# A minibinder against a Haloferacales universal stress protein

## The starting design and its footing

The starting design is a 75-residue minibinder that lays its third strand alongside a strand of the target, a universal stress protein from Haloferacales. All structures and binding effects here are computed by a model, not measured.

Target sequence, possibly a single domain: MVIIAAVDREGPHNKLLHEAEKLAQAFDEELHIVHVLSQKEFRQIETDHVDSKGEAVSPKEIKAYAESKVAEIADGVVEEYVAVGRIGIVDEEVLEYAEEIDASYIVIGGRQRSPIGKALFGSEAQSILLSAPCPVVFSESGN

Starting design: SRSEEEIVEIVKEFAAALGLDGVSVYVIDNHIYFPFGDVVLAEPLNEEDIDNPEDLKELVRNALRVLQIIKKPSS

The predicted pose of the binder on its target:
């Protein structure tokens, strides 16, 4: 089975990735680091590509771009991982991938929006927490 | 079926035995949440887990092991 770590473009990511790596090592499982390009990001990349090259971006090029973002984030932070690039709505794509690979755990990051006991998460984190087919580790970002 | 208060007591007993003082627990919307420091572990909690005391204890034990793994200092 697989440990999923979902990363956004902005970070910070090191704490989240180290936590996911510890789980993968302890359970002797693969670490898959997933980045989902949003529809907004996809449109911006298409616009830039059309402007510079005069043609649409292929699905293969977009997937490779998303995987390259994972590599920028994860190289030098964790020892071994599988880069996974997807396009779509972040929570939906993370949940769908977790089902596809029979994930053991999903590790996500963010900030809590209220005190513990009345915890509010961002809408994407909340959706993943409530809908995941497996346990979820929420890693609160540093300041 | 077990009440949220009973689940909280089970978690506190196992956490103390494992040296994980400060683990809190909340049961919300068919999920059990284990906040510990800057990490929250969330697990689905179905009626079968609630109604079977050995399954509930195993769920709690596994959750606390995960927290130990994450919080363990790197060697």
């Amino acid at each position: 089975m697989v440990i999923i770590a979902a990363v956004d473009r902005e970070g910070p990511h090191n704490k989240l990735l180290h936590e996911a790596e510890k789980l993968a090592q302890a359970f002797d499982e693969e670490l898959h680091i997933v980045h989902v390009l949003s529809q907004k990001e996809f449109r911006q990349i298409e616009t830039d590509h059309v402007d510079s090259k005069g043609e649409a971006v292929s699905p293969k090029e977009i997937k490779a771009y998303a995987e390259s973002k994972v590599a920028e984030i994860a190289d030098g932070v964790v020892e071994e991982y599988v880069a996974v690039g997807r396009i779509g709505i972040v929570d939906e794509e993370v949940l769908e991938y977790a089902e596809e690979i029979d994930a053991s755990y999903i590790v996500i990051g963010g900030r809590q929006r209220s005190p513990i006991g009345k915890a509010l998460f961002g809408s994407e984190a909340q959706s993943i927490l409530l809908s995941a087919p497996c346990p979820v580790v929420f890693s609160e970002s540093g300041n | 079926s077990r009440s949220e208060e009973e689940i909280v007591e089970i978690v506190k007993e196992f956490a103390a035995a494992l040296g994980l003082d400060g683990v809190s627990v909340y049961v919300i919307d068919n999920h059990i949440y284990f906040p510990f420091g800057d990490v929250v572990l969330a697990e689905p909690l179905n009626e079968e887990d609630i109604d079977n005391p050995e399954d509930l204890k195993e769920l709690v034990r596994n959750a606390l092991r995960v927290l130990q793994i994450i919080k363990k200092p790197s060697s």

Binder D38, V40 and A42 form backbone hydrogen bonds with target E140, F138 and V136, respectively. On the binder's third helix, V66, I69 and I70 meet a largely nonpolar patch around target L23, F27 and Y105. Binder H31, on the second strand, reaches target L129 and L130. Each design below substitutes binder residues in the incumbent, the best design up to that point.

## The helical patch and the paired strand

I69E replaces an isoleucine that lies against target K22, L23, A26 and F27. The prediction places it level with the incumbent, which stays. Glutamate keeps only the A26 contact, so this position's nonpolar packing seems less important than its extent suggests.

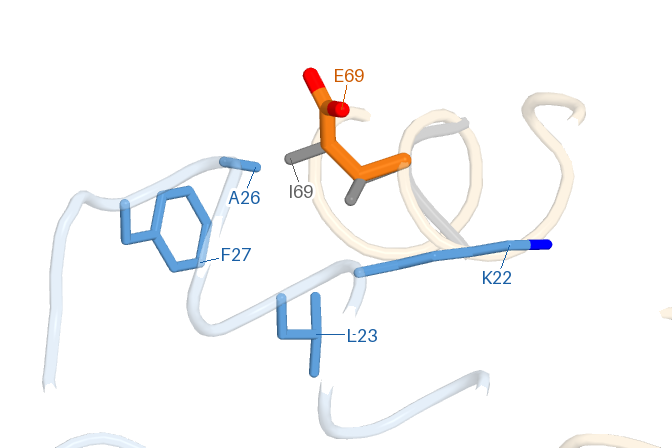
I69E beside target K22, L23, A26 and F27, with the old side chain gray, the new one orange and target residues blue. Throughout, dashed lines are the polar contacts of just the one model drawn; only those that persist from model to model count as bonds in the text.

D38T+E43R removes two acids: D38 forms a salt bridge with target K15 but sits near the like-charged E19, while E43 rests against target P135. According to the prediction, the variant binds about as well as the incumbent, and it is not retained. T38 hydrogen-bonds to K15 and keeps the backbone pairing, and R43 still meets P135. Losing the salt bridge may be offset by relief from the repulsion.

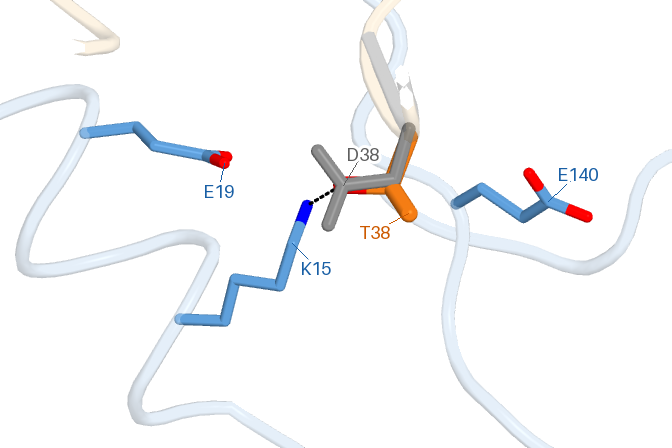
D38T with target K15, E19 and E140.

D38Y+A42R changes the same aspartate and an alanine that pairs with target V136 through its backbone. This variant is dropped, with far worse predicted binding. Y38 loses K15. R42 hydrogen-bonds to the backbone of target L129, A132 and C134, while binder H31 loses its bond to L129. Arginine may displace a better interaction despite its new contacts, but tyrosine could also be responsible.

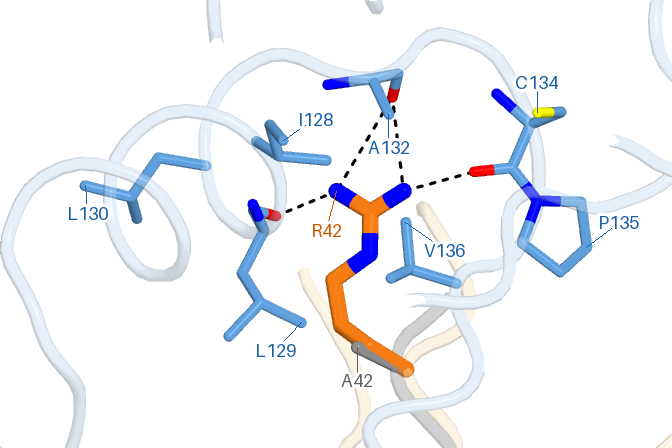
A42R among target L129, A132, C134 and V136.

## The second strand and neighboring contacts

Y33L replaces a tyrosine that only grazes target L130. The modelled verdict is essentially no change in binding, so the incumbent stands. Leucine brushes target F121 instead, suggesting that neither the aromatic ring nor its hydroxyl is required here.

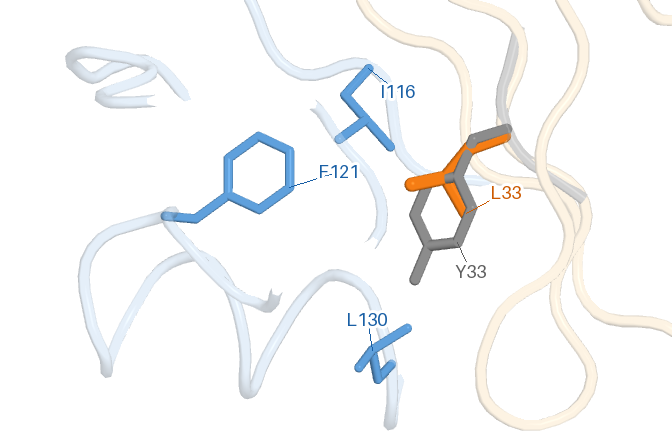
Y33L near target I116, F121 and L130.

V66A trims a helix residue that contacts target F27 and Y105. Put simply, the binder is predicted to hold the target more tightly, and this design becomes the incumbent. Alanine keeps Y105 and gives up F27, while binder L41 gains contact with target V137. A smaller side chain may let the helix and strand settle more comfortably against the target.

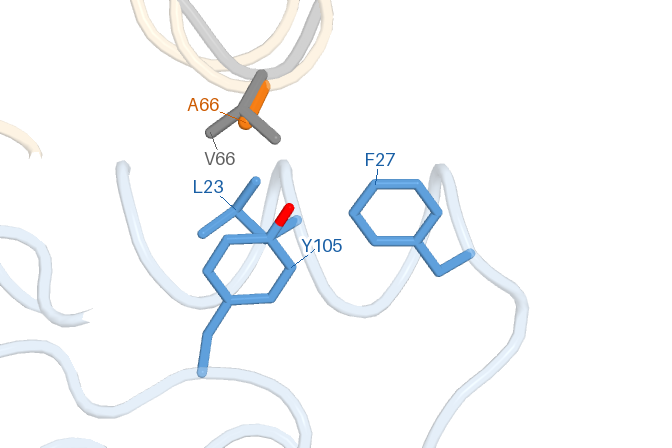
V66A with target L23, F27 and Y105.

V39E puts an acid in place of a valine lightly touching target K15, E19, V137 and F138. Its effect is to reduce predicted binding, and it is rejected. E39 presses against target E19, and binder L41 loses V137. Repulsion between the two carboxylates is the likely cause.

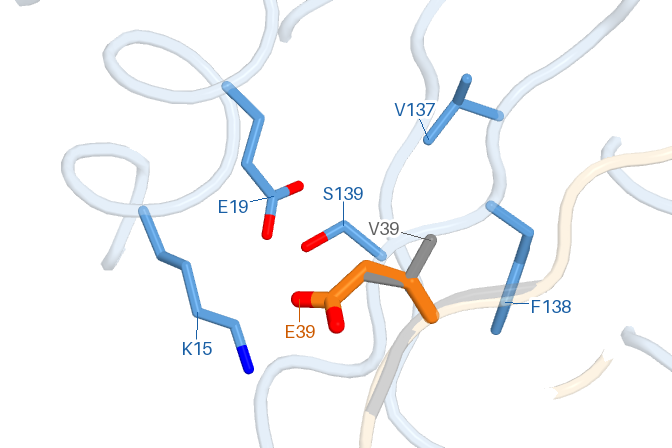
V39E beside target K15, E19, V137 and F138.

Y33N again replaces the tyrosine at the fringe of target L130. The calculation places it below the incumbent, so tyrosine stays. Asparagine makes no lasting target contact, and binder L41 shifts from target V137 to Y105. Since leucine was tolerated, the position probably needs nonpolar bulk, perhaps to support the binder's own structure as much as the interface.

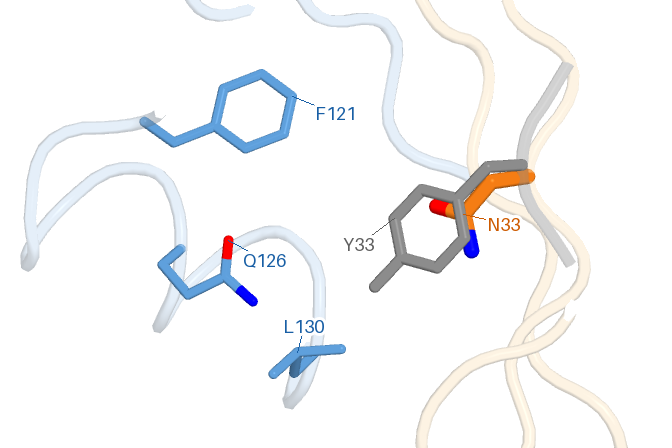
Y33N near target F121, Q126 and L130.

## Both ends of the strand and the adjoining helix

E43V+I70E alters the glutamate against target P135 and an isoleucine nestled among target E19, L23 and V137, whose backbone bonds to target K22. According to the prediction, the pair binds worse than the incumbent and is set aside. Neither new residue holds a target contact, and binder A66 loses target Y105. An acid plausibly suits this nonpolar site beside E19 poorly, although valine's share is unknown.

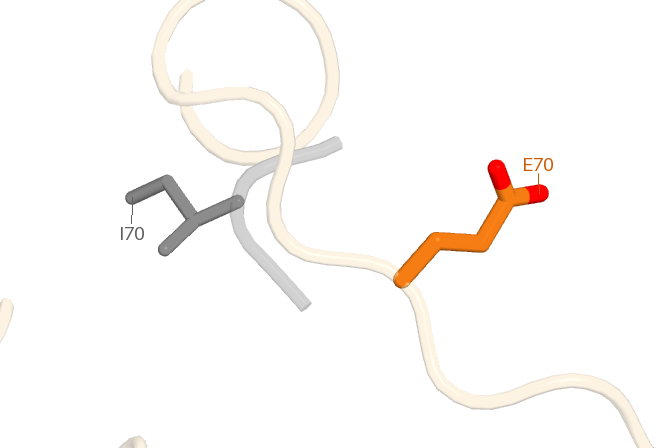
I70E with the old binder superimposed on the new pose, where no target residue lies close enough to be drawn.

E43K reverses the charge of the residue against target P135. The variant brings no appreciable predicted gain or loss and is not kept. Lysine preserves the contact, as arginine did. The long aliphatic stem these residues share probably matters more than the charge at the tip.

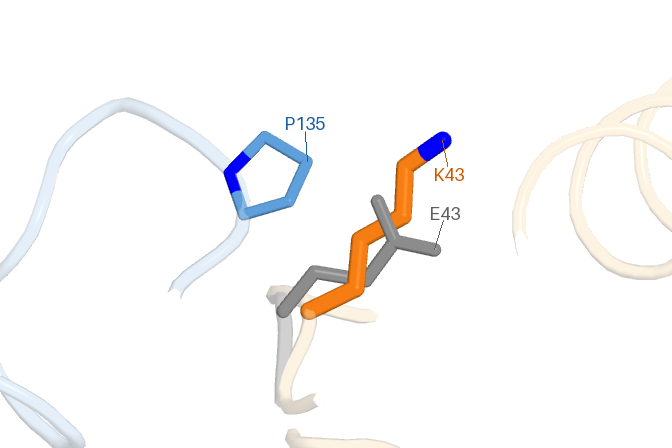
E43K beside target P135.

D38Q+L41A changes the salt-bridge partner of target K15 and shortens the leucine against target V137. With both introduced, the computed verdict is a large impairment, and the incumbent remains. Q38 retains contact with K15 and backbone pairing with target E140, but A41 scarcely reaches V137, and binder I70 loses it too. A gap in the nonpolar packing is a plausible explanation, though neither substitution is tested alone.

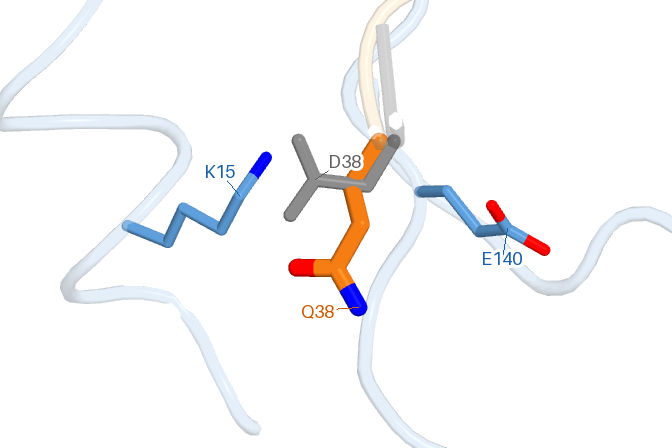
D38Q with target K15 and E140.

D38N+I69V neutralizes the aspartate at target K15 and shortens the isoleucine spanning target K22, L23, A26 and F27. In short, the binder is expected to hold much as before, and neither substitution carries forward. N38 trades K15 for hydrogen bonds to target E19 and S139, while V69 loses only F27. The salt bridge again looks replaceable. Binder L41 also loses target V137, so that contact alone cannot explain the outcomes.

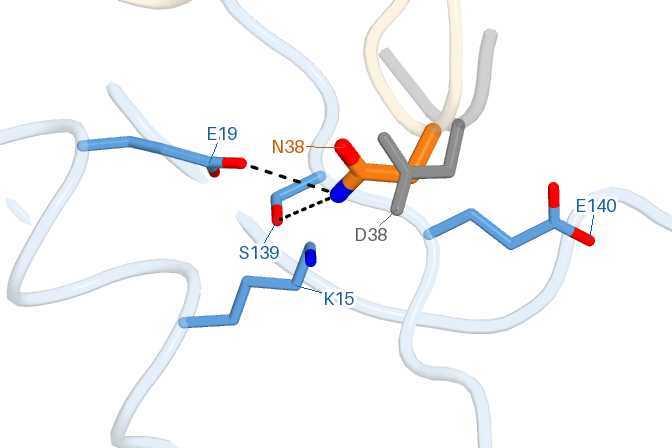
D38N among target K15, E19, S139 and E140.

V40W+I70Y puts aromatics in place of the valine paired with target F138 and the isoleucine among target E19, L23 and V137. Together they sharply reduce predicted binding and are discarded. W40 adds side-chain contacts with target F138 and E140. Y70 bonds to the E19 backbone but loses V137, and the backbone bonds from binder positions 70 and 72 to target K22 disappear. Either ring, or both, may be too bulky for the original fit.

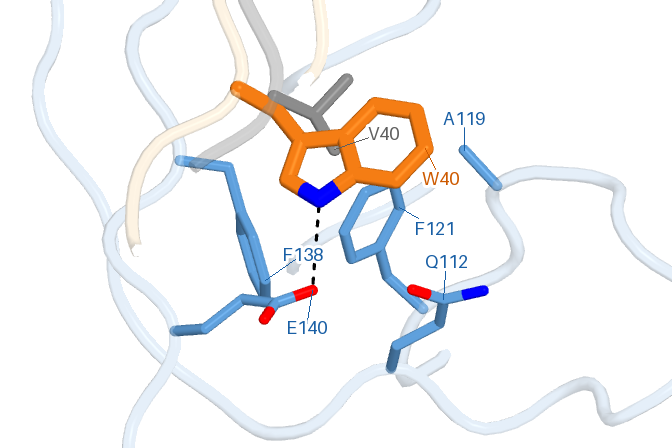
V40W with target Q112, A119, F121, F138 and E140.

## The sheet's flanks and the helix tip

H31F+I70V replaces the histidine that hydrogen-bonds to the backbone of target L129 and L130, and trims the isoleucine touching target E19, L23 and V137. The prediction ranks the pair below the incumbent, which is retained. F31 contacts both leucines but cannot supply those hydrogen bonds. V70 loses V137 while keeping its other contacts. Either loss could account for the decline.

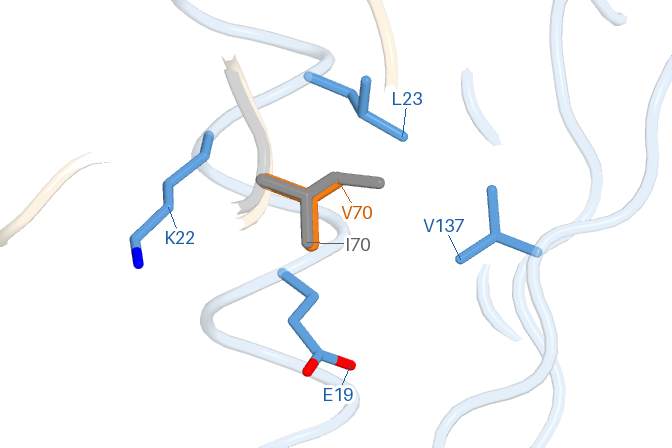
I70V with target E19, K22, L23 and V137.

I28V+P44L changes an isoleucine with no persistent target contact and a proline that skims target A132 and C134. According to the prediction, this variant binds better, so it becomes the incumbent, with V66A still in place. V28 just brushes target K118, and L44 has no stable target contact. The contacts do not explain the gain, and neither substitution can be credited individually.

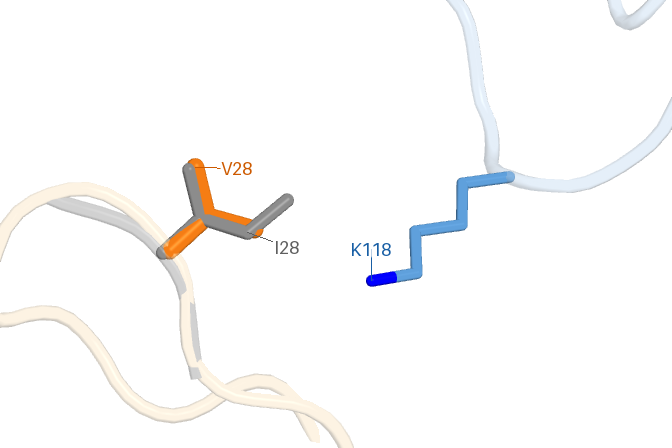
I28V near target K118.

A42V+S74Q enlarges the alanine paired with target V136 and a tail serine that grazes target K22. The variant offers no clear predicted gain or loss and is left behind. V42 keeps the pairing and reaches target L129, while Q74 lies against K22. There appears to be room for both, but little reward for filling it.

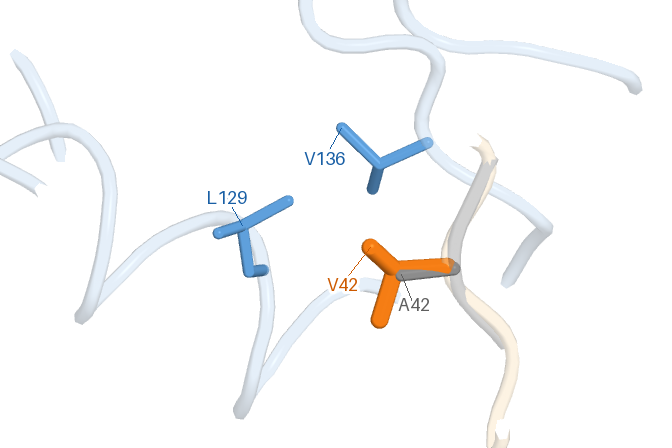
A42V with target L129 and V136.

I70V, now alone, shortens the isoleucine against target E19, L23 and V137. The modelled verdict is about the same binding, so the incumbent stays. Valine again loses only V137. This points to H31F and its lost hydrogen bonds as the likelier cause of the earlier decline, although the background now includes I28V+P44L.

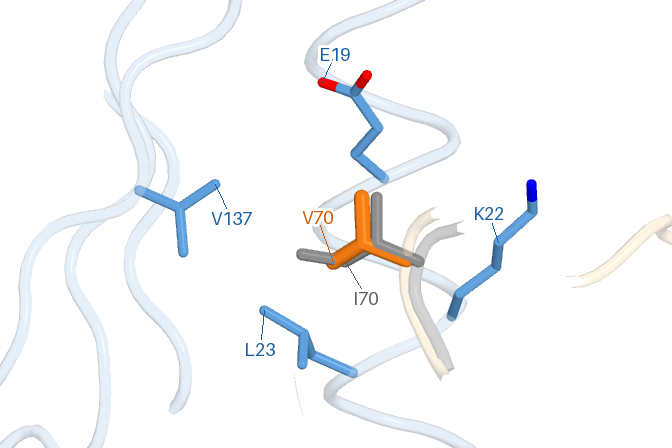
I70V beside target E19, K22, L23 and V137.

V40T+A42V changes the residues whose backbones pair with target F138 and V136. Put simply, predicted binding stays much as it was, and the pair is not adopted. Both backbone pairings survive, V42 again reaches target L129, and binder Y33 gains target F121. Threonine and valine are compact, β-branched residues well suited to strands, which probably explains the tolerance.

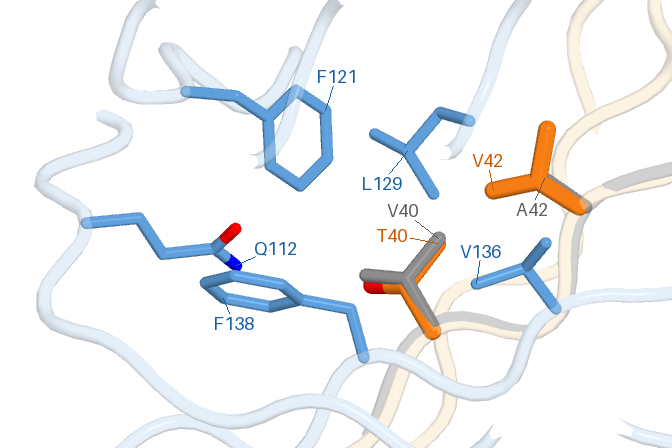
V40T+A42V with target Q112, F121, L129, V136 and F138.

## What this target wants

The best design overall carries I28V+P44L+V66A. It is predicted to bind better than the starting design, and its interface is modelled with confidence.

Final design: SRSEEEIVEIVKEFAAALGLDGVSVYVVDNHIYFPFGDVVLAELLNEEDIDNPEDLKELVRNALRALQIIKKPSS

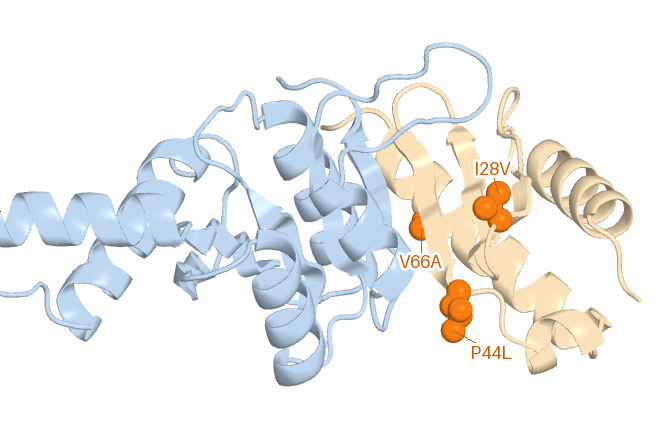
The final complex, with the target pale blue, the binder pale orange and side chains that differ from the start shown as orange spheres.

The predictions favor a binder strand that pairs through positions 38, 40 and 42 with target E140, F138 and V136. Aspartate, threonine or asparagine suits 38, valine or threonine suits 40, and alanine or valine suits 42. Leucine is the safer choice at 41, facing target V137, while 43 accepts a long side chain of either charge against target P135.

On the helix, the predictions favor alanine at 66 against target Y105, the only gain traced to a single substitution, and isoleucine or valine at 70 against target L23. Position 69 is more forgiving. On the second strand, they favor histidine at 31 for hydrogen bonding to the backbone of target L129 and L130, and tyrosine or leucine at 33. V28 and L44 are best kept together, since their predicted benefit is seen only as a pair.

The predictions argue against an acid at 39, beside target E19, and against asparagine at 33. On evidence from paired substitutions only, they also disfavor phenylalanine at 31, alanine at 41, glutamate at 70 and bulky residues at 38, 40, 42 or 70. Throughout, a compact fit that preserves the backbone hydrogen bonds appears to count for more than added side-chain contacts.